Side chains at the interface of a minibinder and a short-chain dehydrogenase

The target, an NAD(P)-dependent dehydrogenase from Pseudomonadota: MRQHVNAPEVTGRIVNVTSVDAFKADPQNAHYAATKAAVVSLTKSFAAECAKDQILVNSVAPAGFATDRAKELGFLPELAKASALGRAAEPVEMAEWIVMMASSRNTYATGENVVISGGYIYV

The starting binder, 83 residues long: MRRLRRRPGARVEMFLVIGGQPVAVVRDRETGEFEVVEVAPGSTNLLEAYRALREEAENVDLDPDADLEALAEVILEAVEELS

Backbone model:
């Protein structure tokens, strides 16, 4: 059992789940790329604010998944081609990252943005 | 400011922001089923979303034995709806 009599301990966790579709360049979506950068910046600023309350704030940006809908629509080959790992992620692979960031396993990471893309993008 | 009101028999497992909307993932203690519920409905500003969740985030702790497949299903459904 750790000694926490006079040490602050984490009291809460917030995870922002963003869409990796925002990283697709599109002339009609130029302001969406700016919105994505703002989410990254706000994650850092809000994490600094919430740290006063021992609340951790992070973002997870998952790539396209092998959802039942993606399988039904035949999108898996396109998702696999986009990924450097050559496959779409399974839904549970994304959930594991969200759970890690949102659970008591995370005791110190805050203000971070984690892209779970199988190498589709690098930040 | 609106606060998340706990449903009878529900445990708050985590707070997320999806598509700019602050949400809580809750779990029915009797059935173990997950549901995504809105926190402060109508929030469309990311800063407001984080501020709303800050007031609610205290003392939330995910059950370490949570069913990851069920959790992934409800989260991904919410992502498709709110994104």

The site centres on the target strand running from Gly12 to Val17, which pairs with the binder's first strand. The binder's first helix lies against the target helix bearing Leu42, Phe46 and Glu49, and its second helix meets the target around Pro91, Val92 and Ile98. All structures and binding outcomes here are computed, not measured. Every mutation is in the binder, and each mutant is made from and compared with the best design so far.

1. What happens to predicted affinity when Phe15→Leu/Ile18→Val/Tyr50→Glu is introduced? Result: It holds steady, and the starting design stays. Position 15 keeps its backbone pairing with target Val15, and position 18 still rests on target Val17. Glu50 gives up the tyrosine's contacts with target Ile14, Thr43 and Val57, but retains Phe46 and hydrogen-bonds to Asn16. Gains and losses may be cancelling.

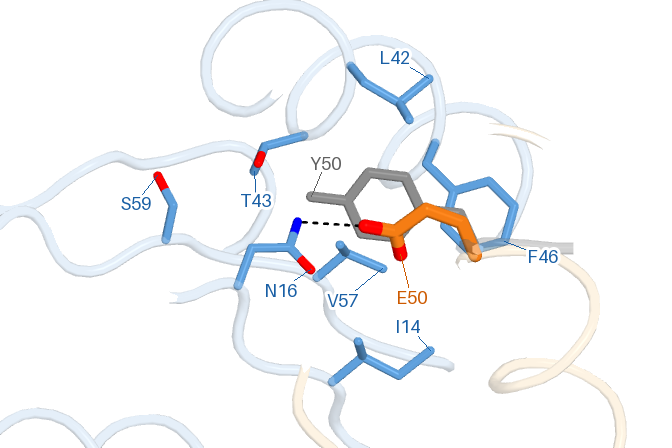
Tyr50→Glu near target Ile14, Asn16, Thr43 and Phe46, with the old side chain in gray, the new one in orange and target residues in blue. Dashes in these pictures mark polar contacts in a single prediction; some don't hold up in repeat predictions, and the text doesn't count them.

2. For predicted binding, is Tyr50→Met an upgrade or a downgrade? Result: An upgrade, and Met50 is carried forward. The tyrosine in the first helix reached across target Ile14, Asn16, Phe46 and Val57 and hydrogen-bonded to Thr43. Methionine settles on just Leu42 and Phe46, while binder Leu46 gains contact with target Asn16. A flexible, nonpolar chain plausibly fits this greasy face more comfortably than a rigid ring.

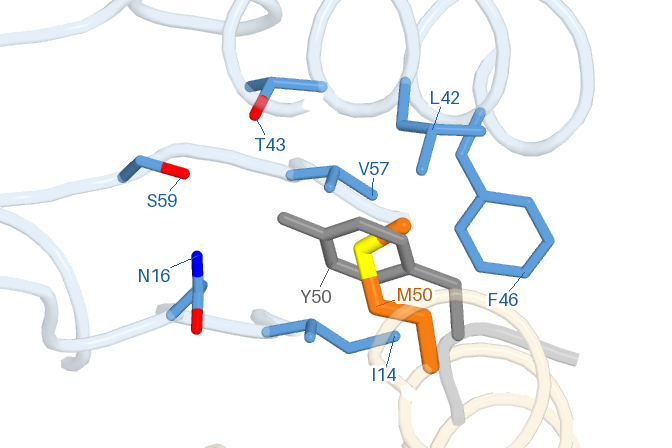
Tyr50→Met beside target Ile14, Leu42, Thr43 and Phe46.

3. Is Ile18→Tyr predicted to strengthen or weaken binding? Result: To weaken it greatly, so Ile18 stays. The isoleucine, on the pairing strand, lay against target Val17, and with tyrosine no reliable bound arrangement emerges. Since the smaller valine was tolerated in mutant 1, the likely problem is lack of room.

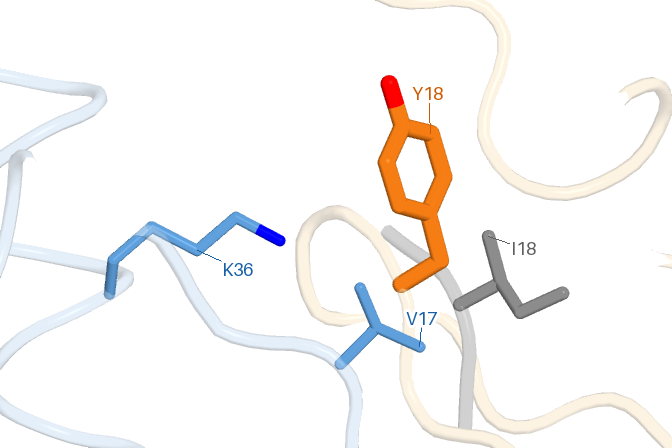
Ile18→Tyr with target Val17 and Lys36.

4. How is Phe15→Glu/Leu46→Phe/Met50→Arg expected to bind relative to the best design so far? Result: Likely much worse, and it is dropped. Glu15 keeps the backbone pairing, but the binder shifts. Phe46 of the binder moves from target Asn16 and Leu42 to Ile14 and Phe46, and Arg50 lands on target Ile14 and Ile55. Binder Arg51, Leu53 and Arg54 lose their nonpolar contacts. Added bulk and charge may dislodge the helix, though no single mutation can be blamed.

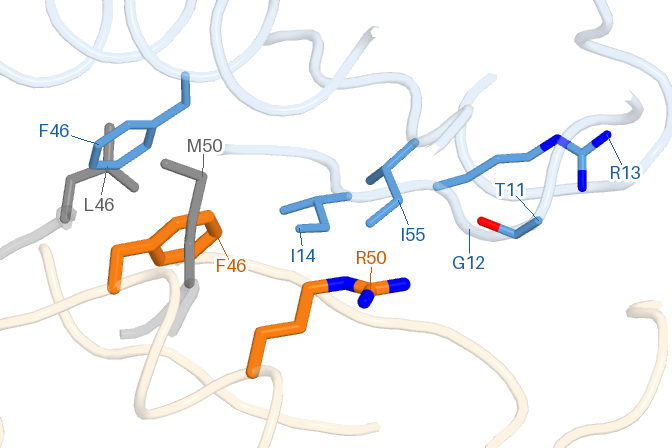
Met50→Arg and Leu46→Phe near target Ile14, Phe46 and Ile55, with the old binder laid onto the new pose.

5. What effect does Leu47→Thr have on computed affinity? Result: Affinity decreases, so Leu47 stays. The leucine only grazed target Leu42, whereas threonine sits against target Phe46. However, binder Leu46 leaves target Asn16, and binder Arg54 leaves target Phe46. Threonine, branched near the backbone and less suited to helices, may unsettle the first helix.

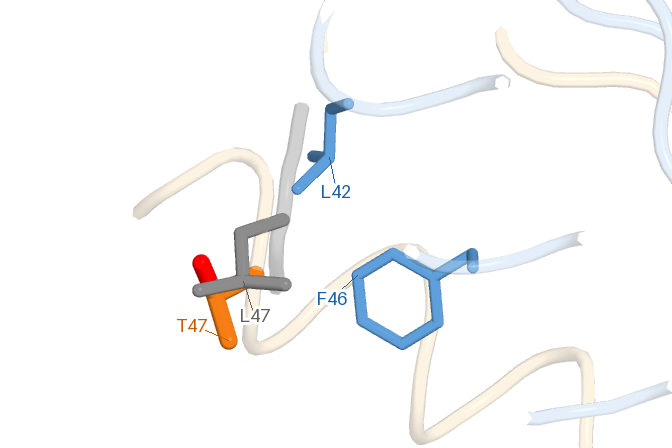
Leu47→Thr beside target Leu42 and Phe46.

6. What happens to predicted affinity with Glu58→Tyr? Result: It holds steady, and the mutation is not kept. Both side chains merely brush target Thr11 from this loop. Binder Asn59 loses its backbone bond to Thr11, while binder Ala72 and Val79 gain contact with target Pro91 and Val17. The ring appears to find no useful surface.

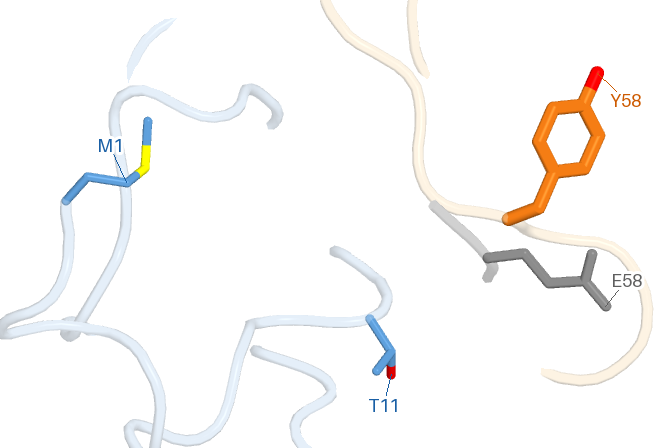
Glu58→Tyr with target Met1 and Thr11.

7. Is Phe15→Tyr/Ala57→Ile/Glu73→Arg a predicted upgrade or downgrade? Result: An upgrade, and all three mutations are carried forward. Ala57, in the loop after the first helix, hardly reached the target, but isoleucine lies against target Gly12, Arg13, Ile14 and Ile55. Tyr15 keeps the same backbone pairing, and position 73 has no lasting target contact before or after. Filling a nonpolar gap at 57 is the most visible explanation, although this mutant cannot separate the contributions.

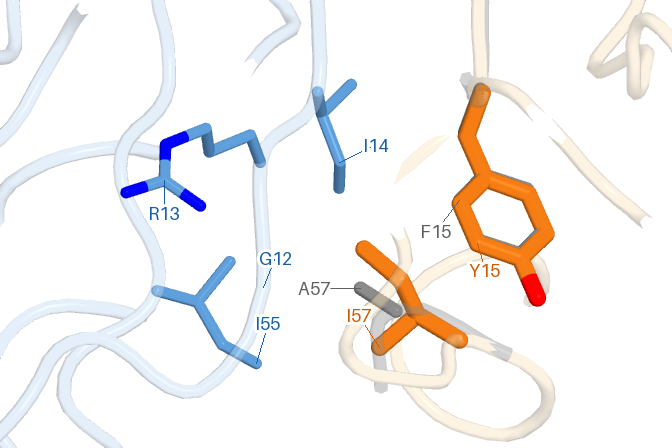
Ala57→Ile and Phe15→Tyr with target Gly12, Arg13, Ile14 and Ile55.

8. Is Val79→Leu predicted to strengthen or weaken binding? Result: Neither; predicted binding stays about the same, and Val79 remains. From the second helix, the longer leucine makes proper contact with target Val17, which valine only skimmed. That extra contact seems too peripheral to matter.

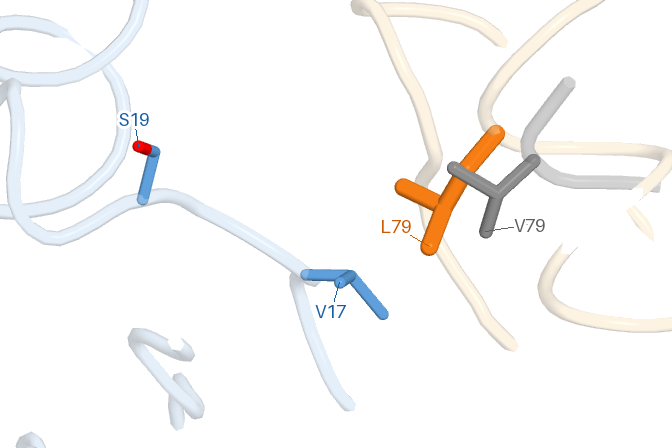
Val79→Leu near target Val17 and Ser19.

9. What is the expected binding outcome of Gly42→Pro? Result: Likely comparable to the best design so far, which stands. Proline restricts the backbone far more than glycine, but neither residue maintains contact with the target, and this loop apparently accepts both.

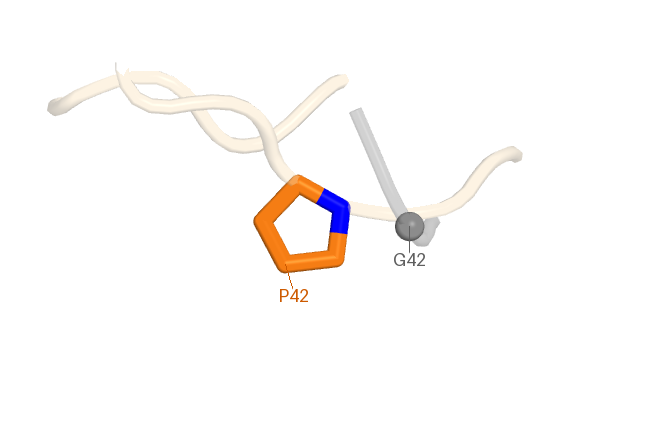
Gly42→Pro, with the old binder laid onto the new pose and no target residue close enough to draw.

10. How does Leu62→Met/Leu76→Val/Glu80→Asp affect computed affinity? Result: There is no discernible effect, and none of the mutations is kept. Met62 covers target Val99 as leucine did. Val76 holds target Pro91 but no longer reaches Phe65, and Asp80 loses a faint contact with target Arg69. This edge of the site seems to tolerate modest trimming.

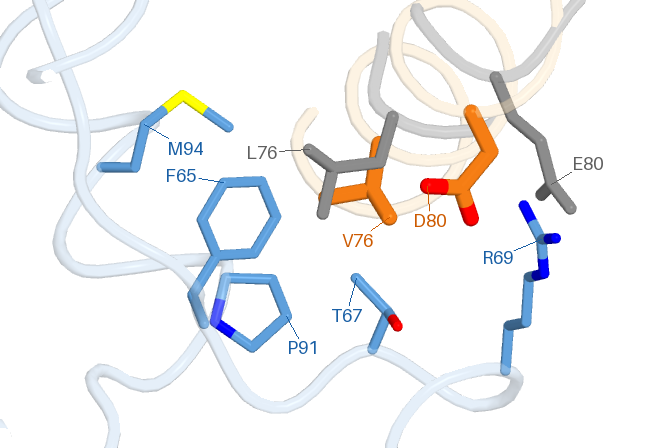
Leu76→Val and Glu80→Asp with target Phe65, Arg69 and Pro91.

11. What happens to predicted affinity when Val36→Ile is introduced? Result: It holds steady, and Val36 stays. Neither side chain engages the target from the binder's third strand, so one extra methyl group presumably changes little.

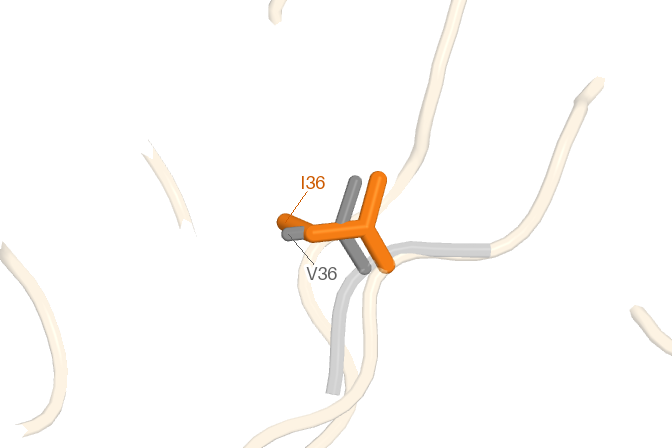
Val36→Ile, with no target residue near enough to be shown.

12. For predicted binding, is Ile57→Arg an upgrade or a downgrade? Result: A downgrade, so Ile57 stays. Arginine abandons target Gly12, Arg13, Ile14 and Ile55 and only grazes Thr11. Binder Tyr15 loses its backbone bond to target Val15, and binder Asn59 its bonds to target Val10 and Thr11. This single mutation suggests that a nonpolar side chain at 57 helps anchor both the loop and the strand pairing.

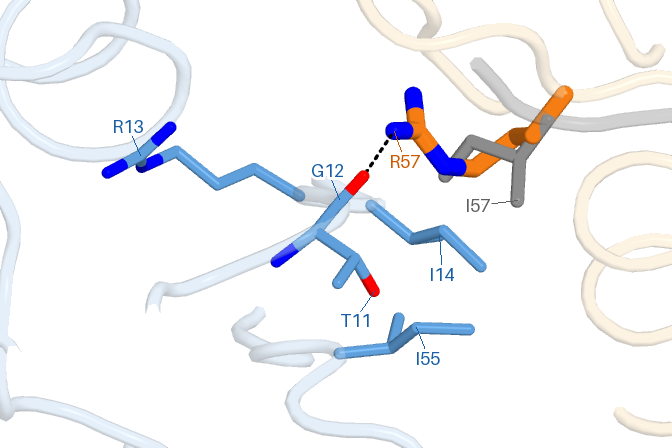
Ile57→Arg beside target Thr11, Gly12, Arg13, Ile14 and Ile55.

13. Is Tyr15→Arg/Asp61→Pro/Glu69→Asp predicted to strengthen or weaken binding? Result: To weaken it greatly, and it is dropped. Arg15 preserves the backbone pairing but brings a positive charge near target Arg13. Pro61 cannot reproduce the aspartate's hydrogen bonding to target Ser104, and the shorter Asp69 nearly loses target Val92. Any of these could contribute to the loss.

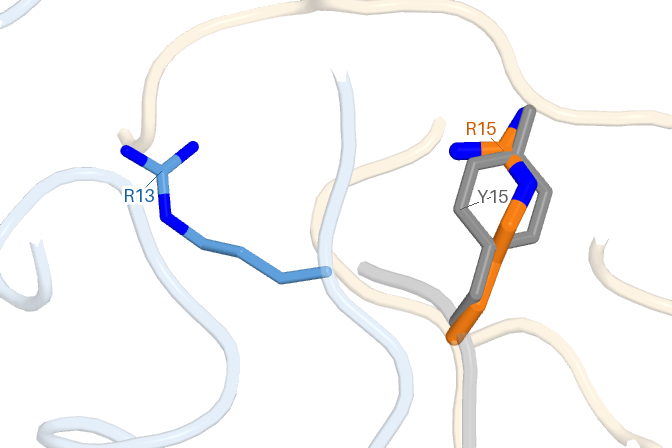
Tyr15→Arg next to target Arg13.

14. How is Leu68→Asn expected to bind relative to the best design so far? Result: Likely worse, so Leu68 stays. In the second helix, leucine sat lightly over target Val92, Ala95, Glu96 and Val99. Asparagine hydrogen-bonds to Glu96, while binder Asn59 loses its bond to target Val10. The new polar contact probably fails to repay the loss of loose nonpolar cover.

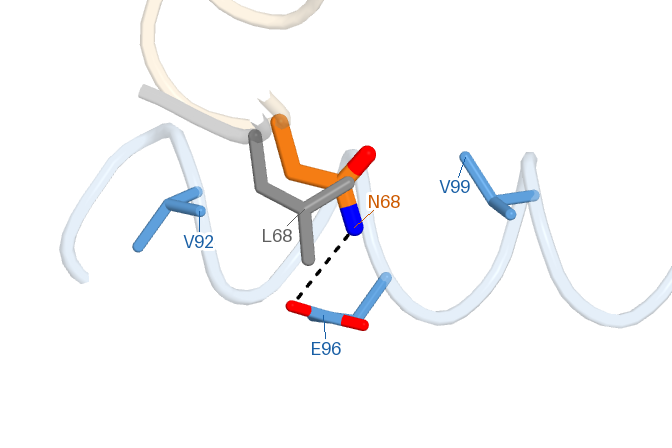
Leu68→Asn with target Val92, Glu96 and Val99.

15. What effect does Val17→Trp have on computed affinity? Result: Affinity decreases, and binder Val17 is retained. Tryptophan keeps the backbone bonds to target Val15 and Val17 and the contact with Asn16. The losses lie in the first helix, where binder Arg51 and Arg54 leave target Phe46. The large ring may nudge that helix away.

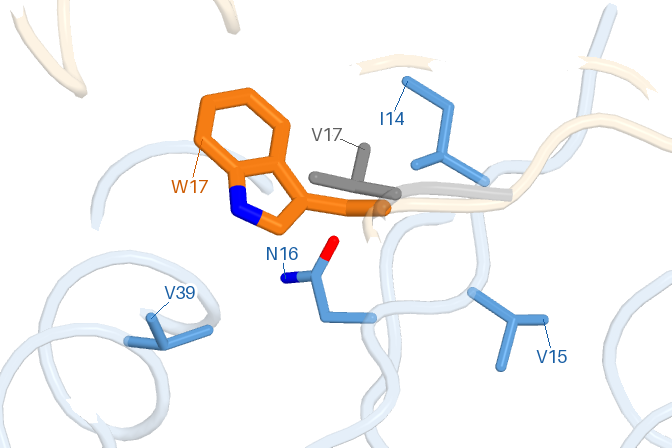
Val17→Trp near target Ile14, Val15, Asn16 and Val39.

16. What happens to predicted affinity with Leu16→Gln? Result: It falls steeply, so Leu16 stays. In the middle of the pairing strand, leucine nestled against target Val15 and Val17. With glutamine, the complex has no dependable modelled arrangement. Burying a polar amide among nonpolar side chains is a likely cause.

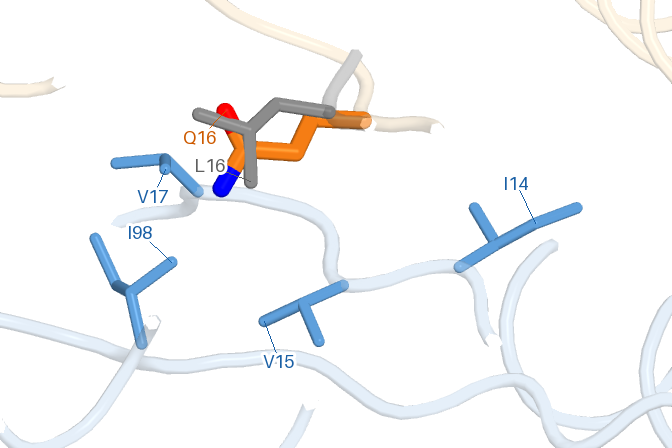
Leu16→Gln among target Ile14, Val15, Val17 and Ile98.

17. Is Tyr15→Phe/Met50→Tyr/Ile57→Ala a predicted upgrade or downgrade? Result: A large downgrade, and it is dropped. Phe15 loses the backbone bond to target Val15, Tyr50 rests on target Ile14 and Phe46, and Ala57 falls out of contact. Binder Arg51 also loses target Phe46 and its salt bridge to Glu49. This is the starting sequence with only Arg73 added, so Arg73 alone appears unable to account for the earlier gains.

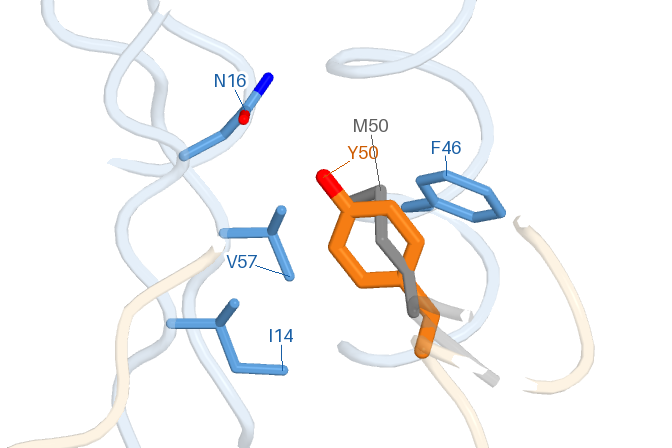
Met50→Tyr with target Ile14, Asn16, Phe46 and Val57.

The best design overall is mutant 7, which carries Phe15→Tyr/Tyr50→Met/Ala57→Ile/Glu73→Arg. It has a confidently modelled interface and is predicted to bind far better than the starting design.

Its sequence: MRRLRRRPGARVEMYLVIGGQPVAVVRDRETGEFEVVEVAPGSTNLLEAMRALREEIENVDLDPDADLEALARVILEAVEELS

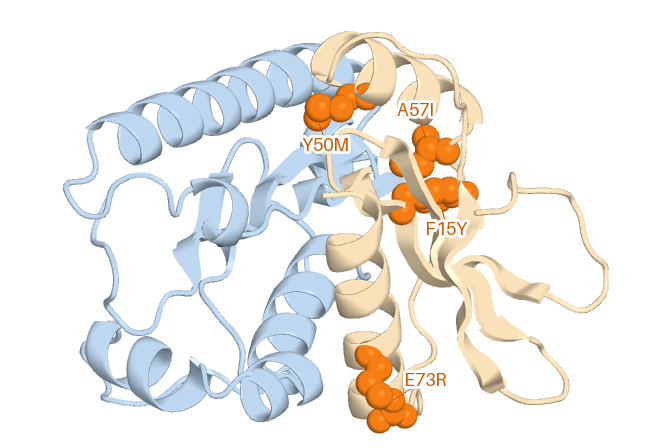
The final complex, with the target in pale blue, the binder in pale orange and the side chains that differ from the start as orange spheres.

What does this target want from a binder? The predictions favor a strand at binder positions 15 to 17 that pairs with target Val15 and Val17, with nonpolar Leu16 at its centre and compact side chains at 17 and 18. Position 15 accommodates tyrosine, phenylalanine or leucine. Both mutants with a charge there fare badly, though each carries other mutations.

In the first helix, they favor flexible, nonpolar Met50 against target Phe46 and leucine at 47. In the best model, binder Leu46 and Leu53 add nonpolar contact, while Arg51 and Arg54 lie on target Phe46 and form salt bridges with Glu49. In the following loop, Ile57 fills the space by target Ile14 and Ile55, with Asn59 and Asp61 hydrogen-bonding alongside. The second helix supplies nonpolar cover around target Pro91, Val92 and Ile98, and leucine is preferred to asparagine at 68.

The predictions argue against large rings at 17 and 18, against polar or charged replacements at 16, 47, 57 and 68, and against trusting a new contact that costs others elsewhere. The substitutions tried at 36, 42, 58 and 79 leave expected binding about where it was.